Side-chain edits to a minibinder against an immunity repressor

A tryptophan near the C-terminus is the most distinctive residue of the site studied on the target, an immunity repressor. It lies on a largely helical surface that mixes nonpolar and charged side chains. The binder was a helical protein of 89 residues.

Target sequence: MPQTYIKPTTTIEAYATYRLGRKVTVEEAATSLGLSRTQYWNRRTEEKIGADHVLRAAHYFGLNPVQALVEMGCIPLATLRECVAAWDAEWDAKD

Starting binder sequence: PNLSYAIAVLLIINIFPDNPNVLKAAAEIAISYLKEVKEEAKKGNKKAKKILKAFEKFSKRLKKYSKDDPEFKKIYEKYVKALKEIKKD

Here is the predicted structure of the unmutated complex.
Amino acid sequence: MPQTYIKPTTTIEAYATYRLGRKVTVEEAATSLGLSRTQYWNRRTEEKIGADHVLRAAHYFGLNPVQALVEMGCIPLATLRECVAAWDAEWDAKD
Amino acid sequence: PNLSYAIAVLLIINIFPDNPNVLKAAAEIAISYLKEVKEEAKKGNKKAKKILKAFEKFSKRLKKYSKDDPEFKKIYEKYVKALKEIKKD
């Protein structure tokens, strides 16, 4: 079964807590997405948090967005390998 | 500076090339880096110049999605306006 897109394996607040070394609340996670606490909680319950939300949250908290997407399980490994290979081919000429 | 995060955004748009929600988020985030990347490019930083060119190329991909999605069109217009503004500075 091909899997080119995977929903996060953990919550934004749990991941941010881990990376920042301080408690990040559900309210702060909601704020990182421009949502009320209730809006964020509803999206989590309905499994509507995806890679776009992880990207926005990583930006808000000052975290590396690629690292966040990988560690939260939003980037399939095969897709990452393909993109890094293409990146190396295109971007090596910059130097 | 935030060149490493600007590069991360560029990698992400290649990882999720047809995900409109990811592309919308990436576009809004890229806007926040444009001024810093432009300032580094003005200093002669070759990596920053390449990043700017990649962000300009990204506008063509955003245009593709803006035809069918009014919220995407709004983001596309904001993105193009931001590119235009750093060109004047």
């Amino acid at each position: 079964m091909p899997q080119t897109y995977i929903k996060p394996t953990t919550t934004i607040e749990a991941y941010a807590t881990y990376r920042l070394g301080r408690k990040v609340t559900v309210e702060e996670a909601a704020t990182s997405l421009g949502l009320s606490r209730t809006q964020y909680w509803n999206r989590r319950t309905e499994e509507k948090i995806g890679a776009d939300h992880v990207l926005r949250a990583a930006h808000y908290f000052g975290l590396n967005p690629v690292q966040a997407l990988v560690e939260m399980g939003c980037i399939p490994l095969a897709t990452l390998r393909e993109c890094v290979a293409a990146w190396d081919a295109e971007w090596d000429a910059k130097d | 500076p935030n060149l490493s995060y600007a590069i991360a955004v560029l990698l992400i748009i290649n990882i999720f090339p047809d995900n409109p929600n990811v592309l919308k988020a990436a576009a809004e985030i890229a806007i926040s880096y444009l001024k810093e990347v432009k300032e580094e490019a003005k200093k002669g930083n070759k990596k920053a110049k390449k990043i700017l060119k990649a962000f300009e190329k990204f506008s063509k991909r955003l245009k593709k999605y803006s035809k069918d999605d009014p919220e995407f069109k709004k983001i596309y217009e904001k993105y193009v306006k931001a590119l235009k503004e750093i060109k004047k500075d």

All structures were computed, and every reported effect rests on a model's assessment of the interface, not on measurement. Each design was made from the baseline, the best design up to that point, and compared with it. Edits always refer to the binder.

1. Ile15His + Lys50Gln on the binder: predicted binding was sharply down against the baseline. Ile15, in helix 1, had packed against target Ile75 and Cys83, while Lys50, in helix 3, only grazed target Lys94 and Asp95. The edited binder could not be placed reliably. A polar ring may suit that nonpolar patch poorly, but the edits were not separated.

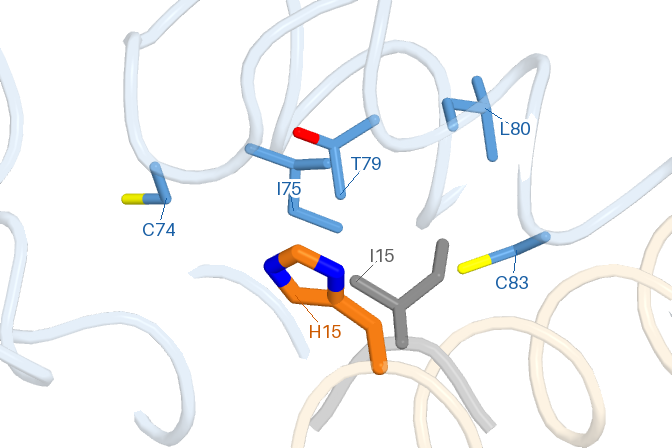
Ile15His near target Ile75, Leu80 and Cys83, with the old side chain gray, the new one orange and target residues blue. These views use one predicted model apiece and draw its polar contacts as dashes; the description keeps to bonds found in a majority of the models.

2. The predicted binding call for Ile15Arg was a large loss. Again no dependable complex emerged, this time from a single edit. Both replacements at position 15 were polar, which suggests that target Ile75 and Cys83 need a nonpolar partner.

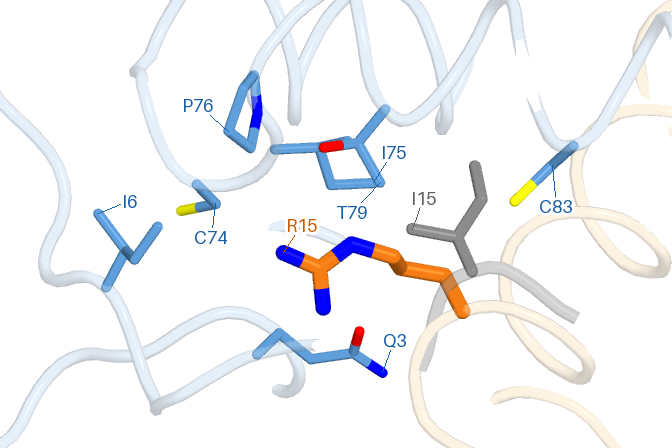
Ile15Arg near target Cys74, Ile75 and Cys83.

3. Leu10Lys was expected to weaken the complex. Leu10, in helix 1, had lightly touched target Trp87 and Trp91, and the lysine packed against Trp87. Closer contact thus brought no benefit, possibly because a charge suits this aromatic surface less well than leucine does.

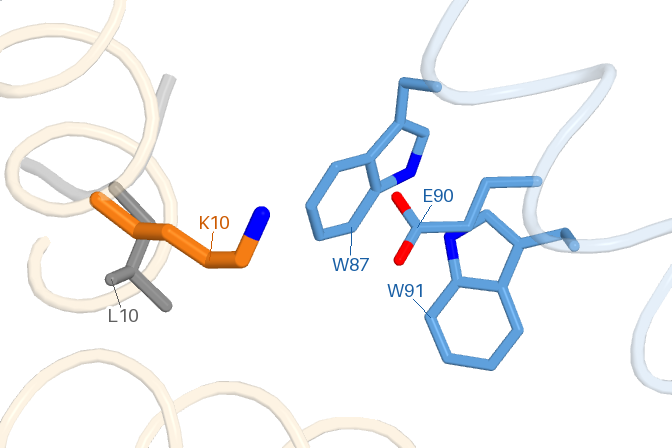
Leu10Lys beside target Trp87, Glu90 and Trp91.

4. In the computational screen, Glu28Met + Lys50Tyr was predicted to weaken binding. Glu28, in helix 2, had formed a salt bridge with target Arg56, which the methionine hardly reached. Tyr50 packed against target Trp91, while binder Ile7 lost contact with target Trp87. The missing polar partner for Arg56 is a plausible cause, although Tyr50 may have contributed.

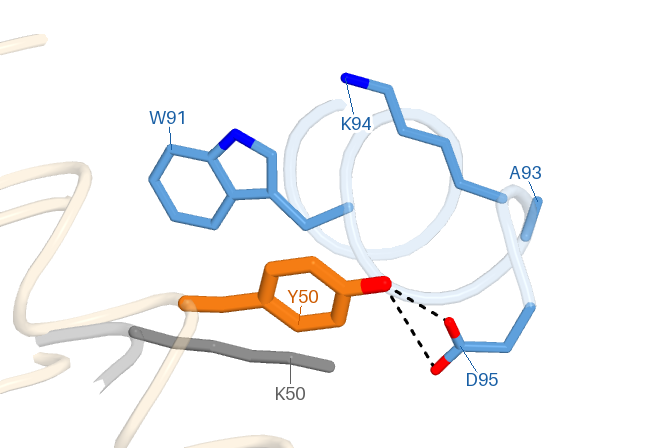
Lys50Tyr near target Trp91, Lys94 and Asp95.

5. Glu28Gln on the binder: predicted binding was flat. A hydrogen bond to target Arg56 replaced the salt bridge, so a neutral polar partner apparently sufficed. Binder Ile7 again lost target Trp87, making that contact an unlikely explanation for design 4.

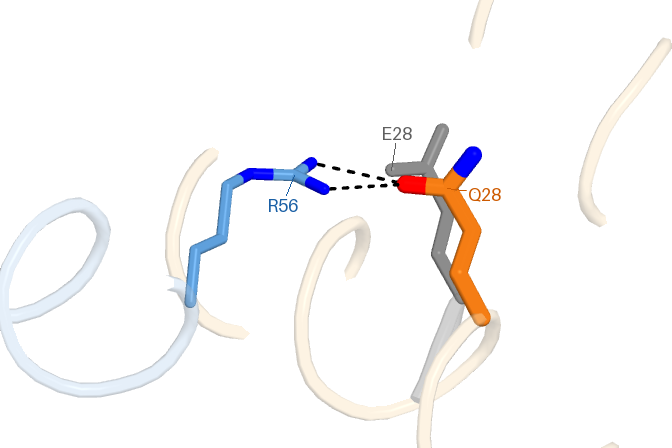
Glu28Gln facing target Arg56.

6. The predicted binding call for Tyr5Asn was essentially no change. Tyr5, in helix 1, had hydrogen-bonded to the backbone of target Gly62 and lain against Leu63, Asn64 and Pro65. The shorter asparagine only brushed Pro65. The tyrosine's contacts therefore seemed dispensable in this baseline.

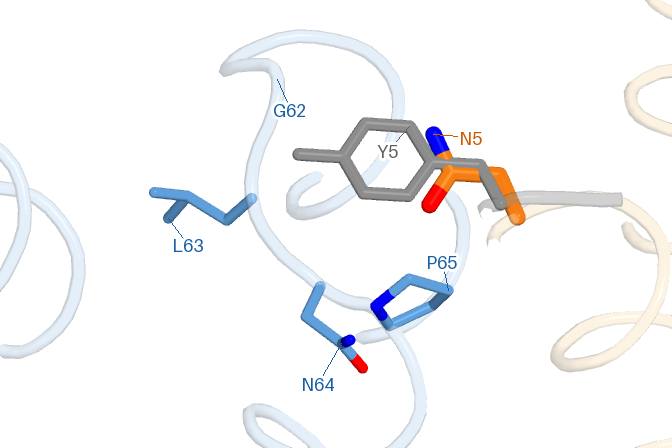
Tyr5Asn beside target Gly62, Leu63, Asn64 and Pro65.

7. Leu11Ser + Phe16Leu was expected to weaken the complex severely. Leu11, in helix 1, had rested on target Val66 and Trp87, and Phe16, in the following loop, on target Ala51 and Ile75. The model found no convincing arrangement for the edited binder. Both edits reduced nonpolar bulk, which probably mattered, but their shares are unknown.

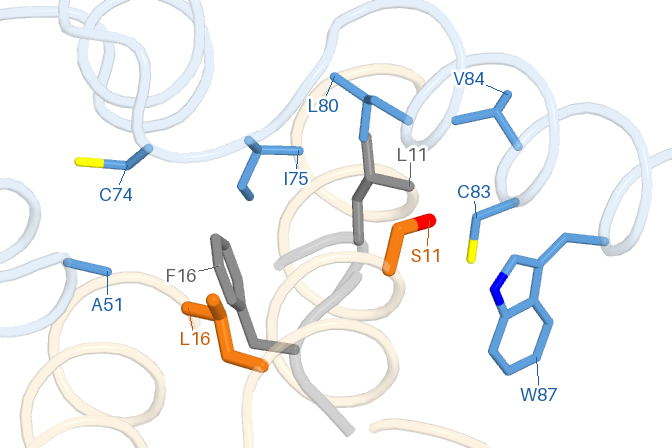
Leu11Ser and Phe16Leu near target Ala51, Ile75, Cys83 and Trp87.

8. Ile7Arg + Ile86Val was predicted to leave binding about unchanged. Arg7, in helix 1, kept the isoleucine's packing on target Trp87 and added a salt bridge to target Asp88. Position 86, in helix 4, had no lasting target contact with either residue. The new ion pair brought no net benefit, perhaps because water competes well for such charges.

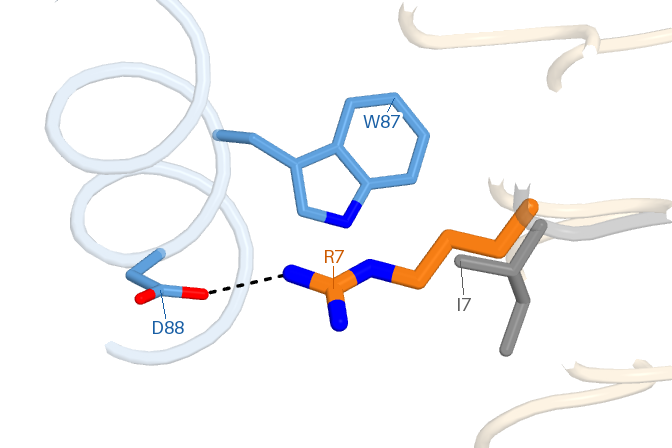
Ile7Arg beside target Trp87 and Asp88.

9. Tyr33Phe on the binder: predicted binding was up. Removing the hydroxyl from this helix 2 residue ended its hydrogen bond to target His59, and Phe33 made no persistent target contact. Binder Tyr5 instead hydrogen-bonded to His59 and packed against it, leaving target Gly62 and Asn64, while binder Leu11 lost target Trp87. The gain may reflect Tyr5 being the better partner for His59. This design became the baseline.

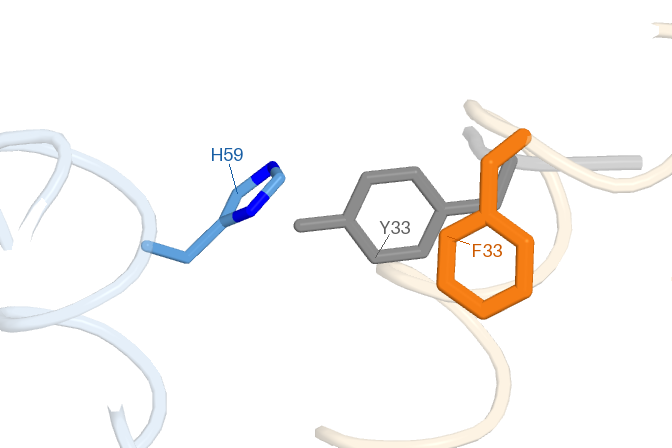
Tyr33Phe near target His59.

10. The predicted binding call for Leu11Phe + Ala25Asp was a large loss. Leu11 had contacted target Val66 and Cys83, and Ala25, in helix 2, target Leu55 and Arg56. No trustworthy complex was obtained. The larger ring may have crowded its site, or the aspartate may have been unfavorable against Leu55.

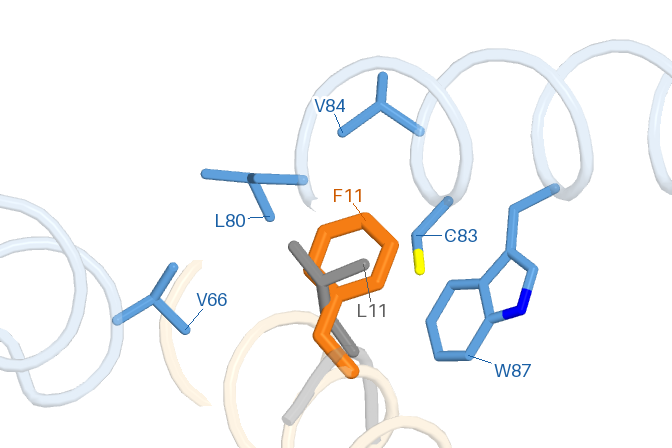
Leu11Phe among target Val66, Cys83, Val84 and Trp87.

11. Ala54His was expected to leave the complex about as stable as before. Ala54, in helix 3, had no regular contact with the target, whereas the histidine reached target Trp87 and Trp91. The added packing may have been offset by the cost of partly burying a polar ring.

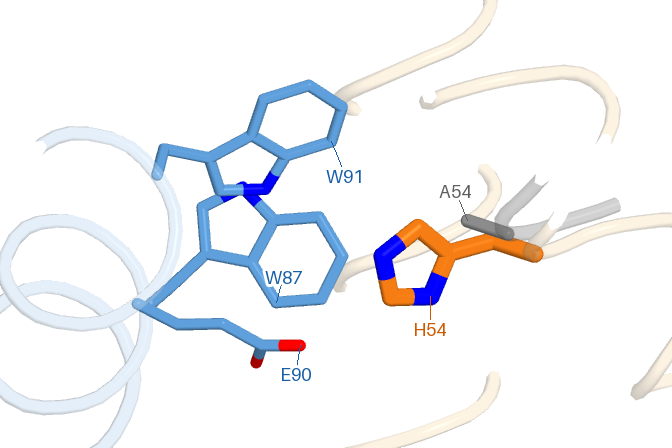
Ala54His near target Trp87, Glu90 and Trp91.

12. In the screen, Asn19Asp was predicted to leave binding essentially unchanged. Asn19, in the loop between helices 1 and 2, had touched target Gln3, and the aspartate kept no stable contact. That interaction appeared to contribute little.

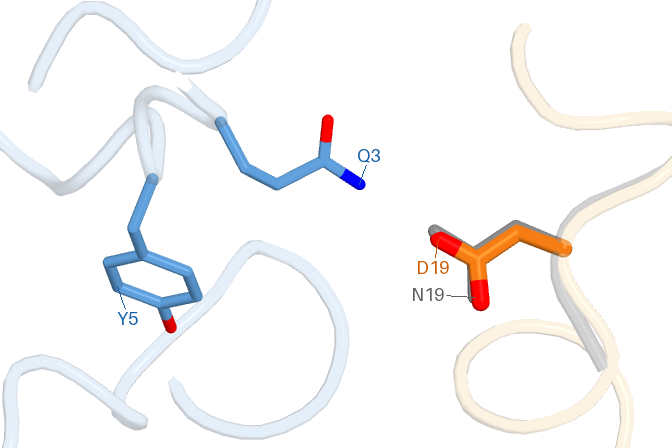
Asn19Asp near target Gln3 and Tyr5.

13. Ala25Tyr on the binder: predicted binding was down. The tyrosine lay against target Asp52 and Arg56, giving up the alanine's contact with Leu55. Binder Glu28 lost its salt bridge to Arg56, and binder Tyr5 its packing on target His59. New contacts, including a hydrogen bond from binder Asn21 to Asp52, did not compensate. The ring probably disturbed the close seating of helix 2.

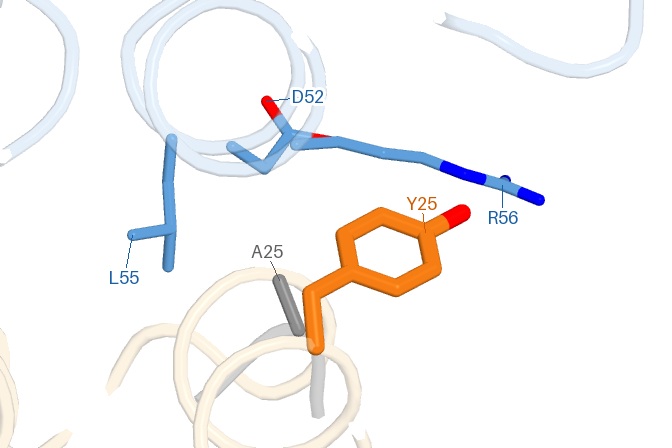
Ala25Tyr against target Asp52, Leu55 and Arg56.

14. The predicted binding call for Phe16Leu + Ala25Ser was a loss. Leu16 kept target Ile75 but no longer reached Ala51. Ser25 only skimmed target Asp52, Leu55 and Arg56, and binder Leu11 lost target Val66. Packing loosened at both edited positions, so neither could be singled out.

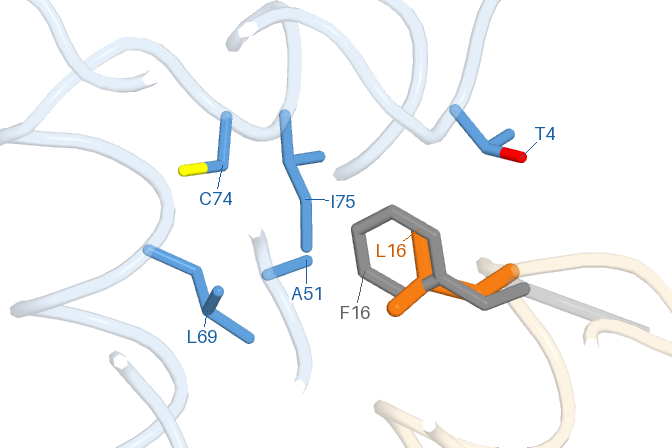
Phe16Leu near target Ala51, Leu69 and Ile75.

15. Asn14Phe was expected to strengthen the complex. Asn14, in helix 1, had made only glancing contact with target Cys83 and Trp87. The phenylalanine packed against both, and against Ala86 and Glu90. Binder Leu11 moved from target Val66 and Cys83 to Trp87, which binder Leu10 left, and binder Lys57 came near the like-charged target Lys94. The aromatic ring probably helped by covering nonpolar surface that asparagine had left open. This design became the baseline.

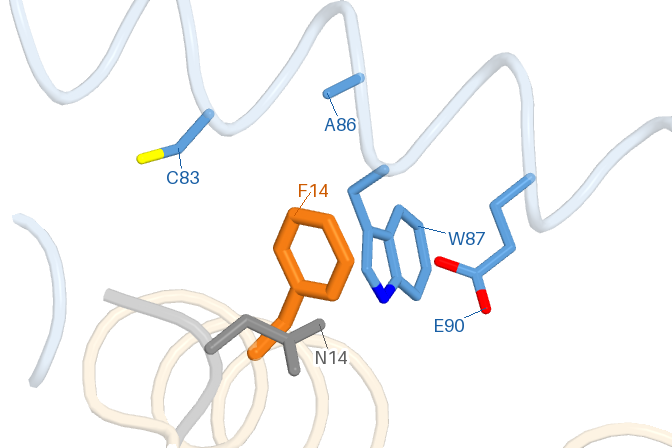
Asn14Phe against target Cys83, Ala86, Trp87 and Glu90.

16. Ile12Leu + Lys57Glu was predicted to weaken binding greatly. Leu12, in helix 1, retained the isoleucine's contacts with target Leu55, Pro65, Val66 and Leu69. Glu57, in helix 3, removed the close approach of like charges at target Lys94 and made no lasting contact. These contacts do not explain the loss, and either edit could have caused it.

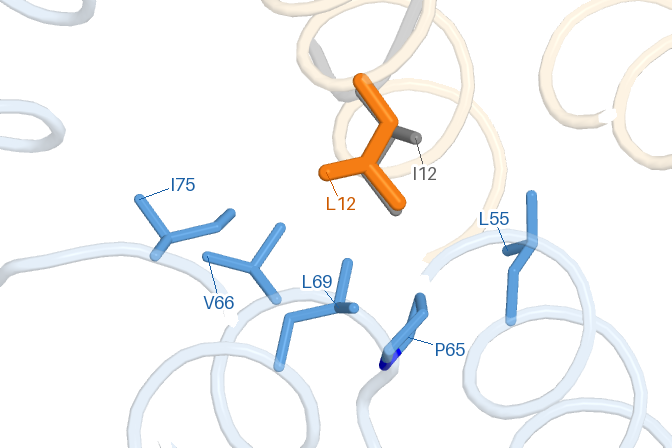
Ile12Leu among target Leu55, Pro65, Val66 and Leu69.

17. Ala25Arg on the binder: predicted binding was down. The arginine still packed against target Leu55 and Arg56, but placed its positive charge beside Arg56, which lost its salt bridge to binder Glu28. Added packing by binder Leu10, Leu11 and Phe16 did not make up the difference. Repulsion may have contributed, but every design that replaced Ala25 fared worse, suggesting a preference for a small nonpolar residue.

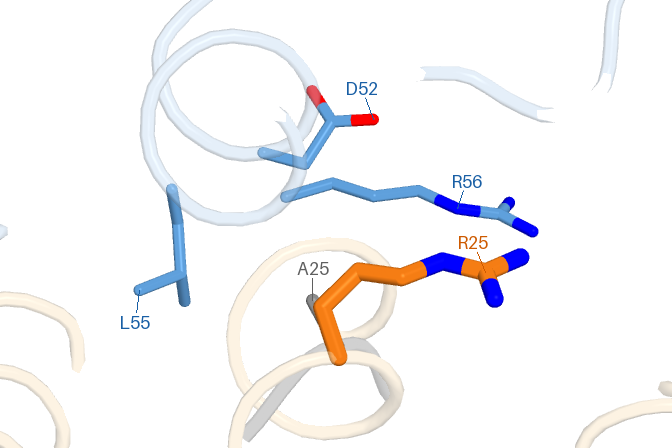
Ala25Arg beside target Asp52, Leu55 and Arg56.

18. The predicted binding call for Ala54His, now in the baseline containing Phe14, was no appreciable change. The histidine packed against target Trp91, which the alanine had only grazed, and binder Lys57 no longer lay close to target Lys94. As in design 11, extra contact at this position gave no advantage.

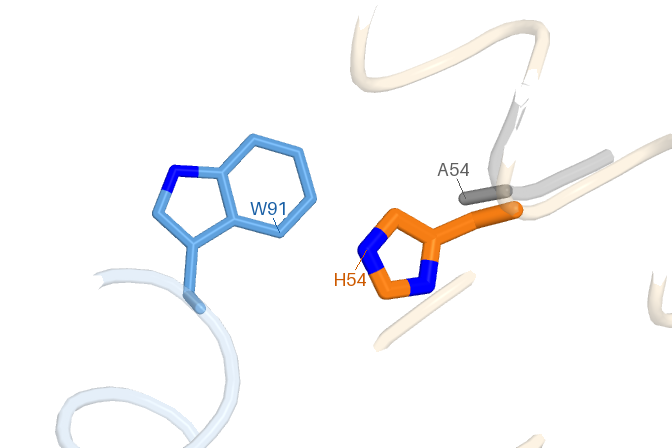
Ala54His beside target Trp91.

19. Lys24Met + Lys57Ile was expected to strengthen the complex. Met24, in helix 2, only brushed target Arg56, as the lysine had. Ile57 had no steady contact and removed the like-charge pairing with target Lys94, while binder Ala25 lost target Leu55. Less positive charge near Arg56 and Lys94 may have helped. However, the Lys94 pairing also vanished without a gain in designs 16 and 18, and neither edit was tested alone. Both edits were kept.

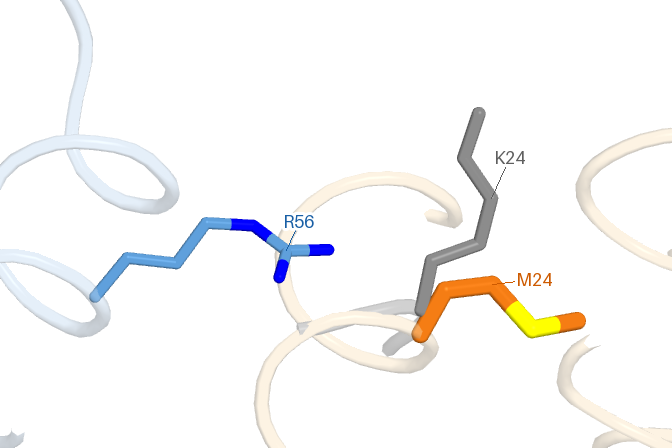
Lys24Met near target Arg56.

Design 19 was the best overall, carrying Asn14Phe + Lys24Met + Tyr33Phe + Lys57Ile. Its predicted binding was far better than that of the starting binder, and its interface was modelled with confidence.

Final binder sequence: PNLSYAIAVLLIIFIFPDNPNVLMAAAEIAISFLKEVKEEAKKGNKKAKKILKAFEIFSKRLKKYSKDDPEFKKIYEKYVKALKEIKKD

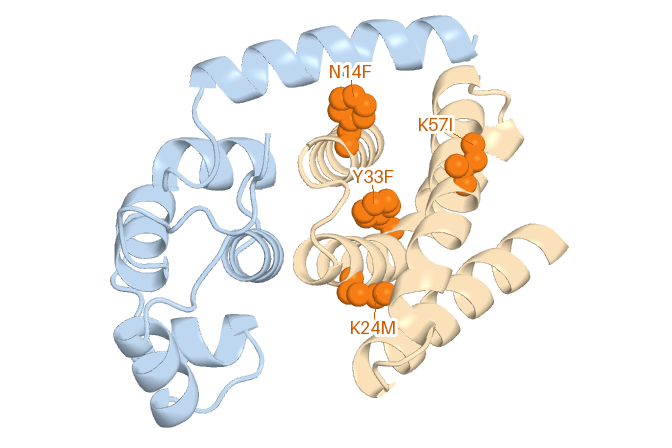
The final complex, with the target pale blue, the binder pale orange and side chains that differ from the start as orange spheres.

For this target, the predictions favor a nonpolar face on binder helix 1. Ile15 met target Ile75 and Cys83, Phe14 covered the surface around Trp87, and Leu10 lay against Trp87 and Trp91. Leu11 (on target Val84 and Trp87), Ile12 (on Leu55, Pro65, Val66 and Leu69) and the loop residue Phe16 (on Ala51) also appear worth keeping, although they were changed only in paired edits.

On helix 2, the predictions favor alanine at 25, a polar partner for target Arg56 at 28, and phenylalanine at 33, which left target His59 to binder Tyr5. Uncharged residues at 24 and 57 were favored as a pair. Binder Lys50 ended with a hydrogen bond to the backbone of target Trp91 and a salt bridge to Asp95, though their value was not isolated. Positions 7, 19 and 54 tolerated the changes tried. The predictions argue against positive charge at 10 or 15, bulk at 25, and assuming that an added contact will improve the design.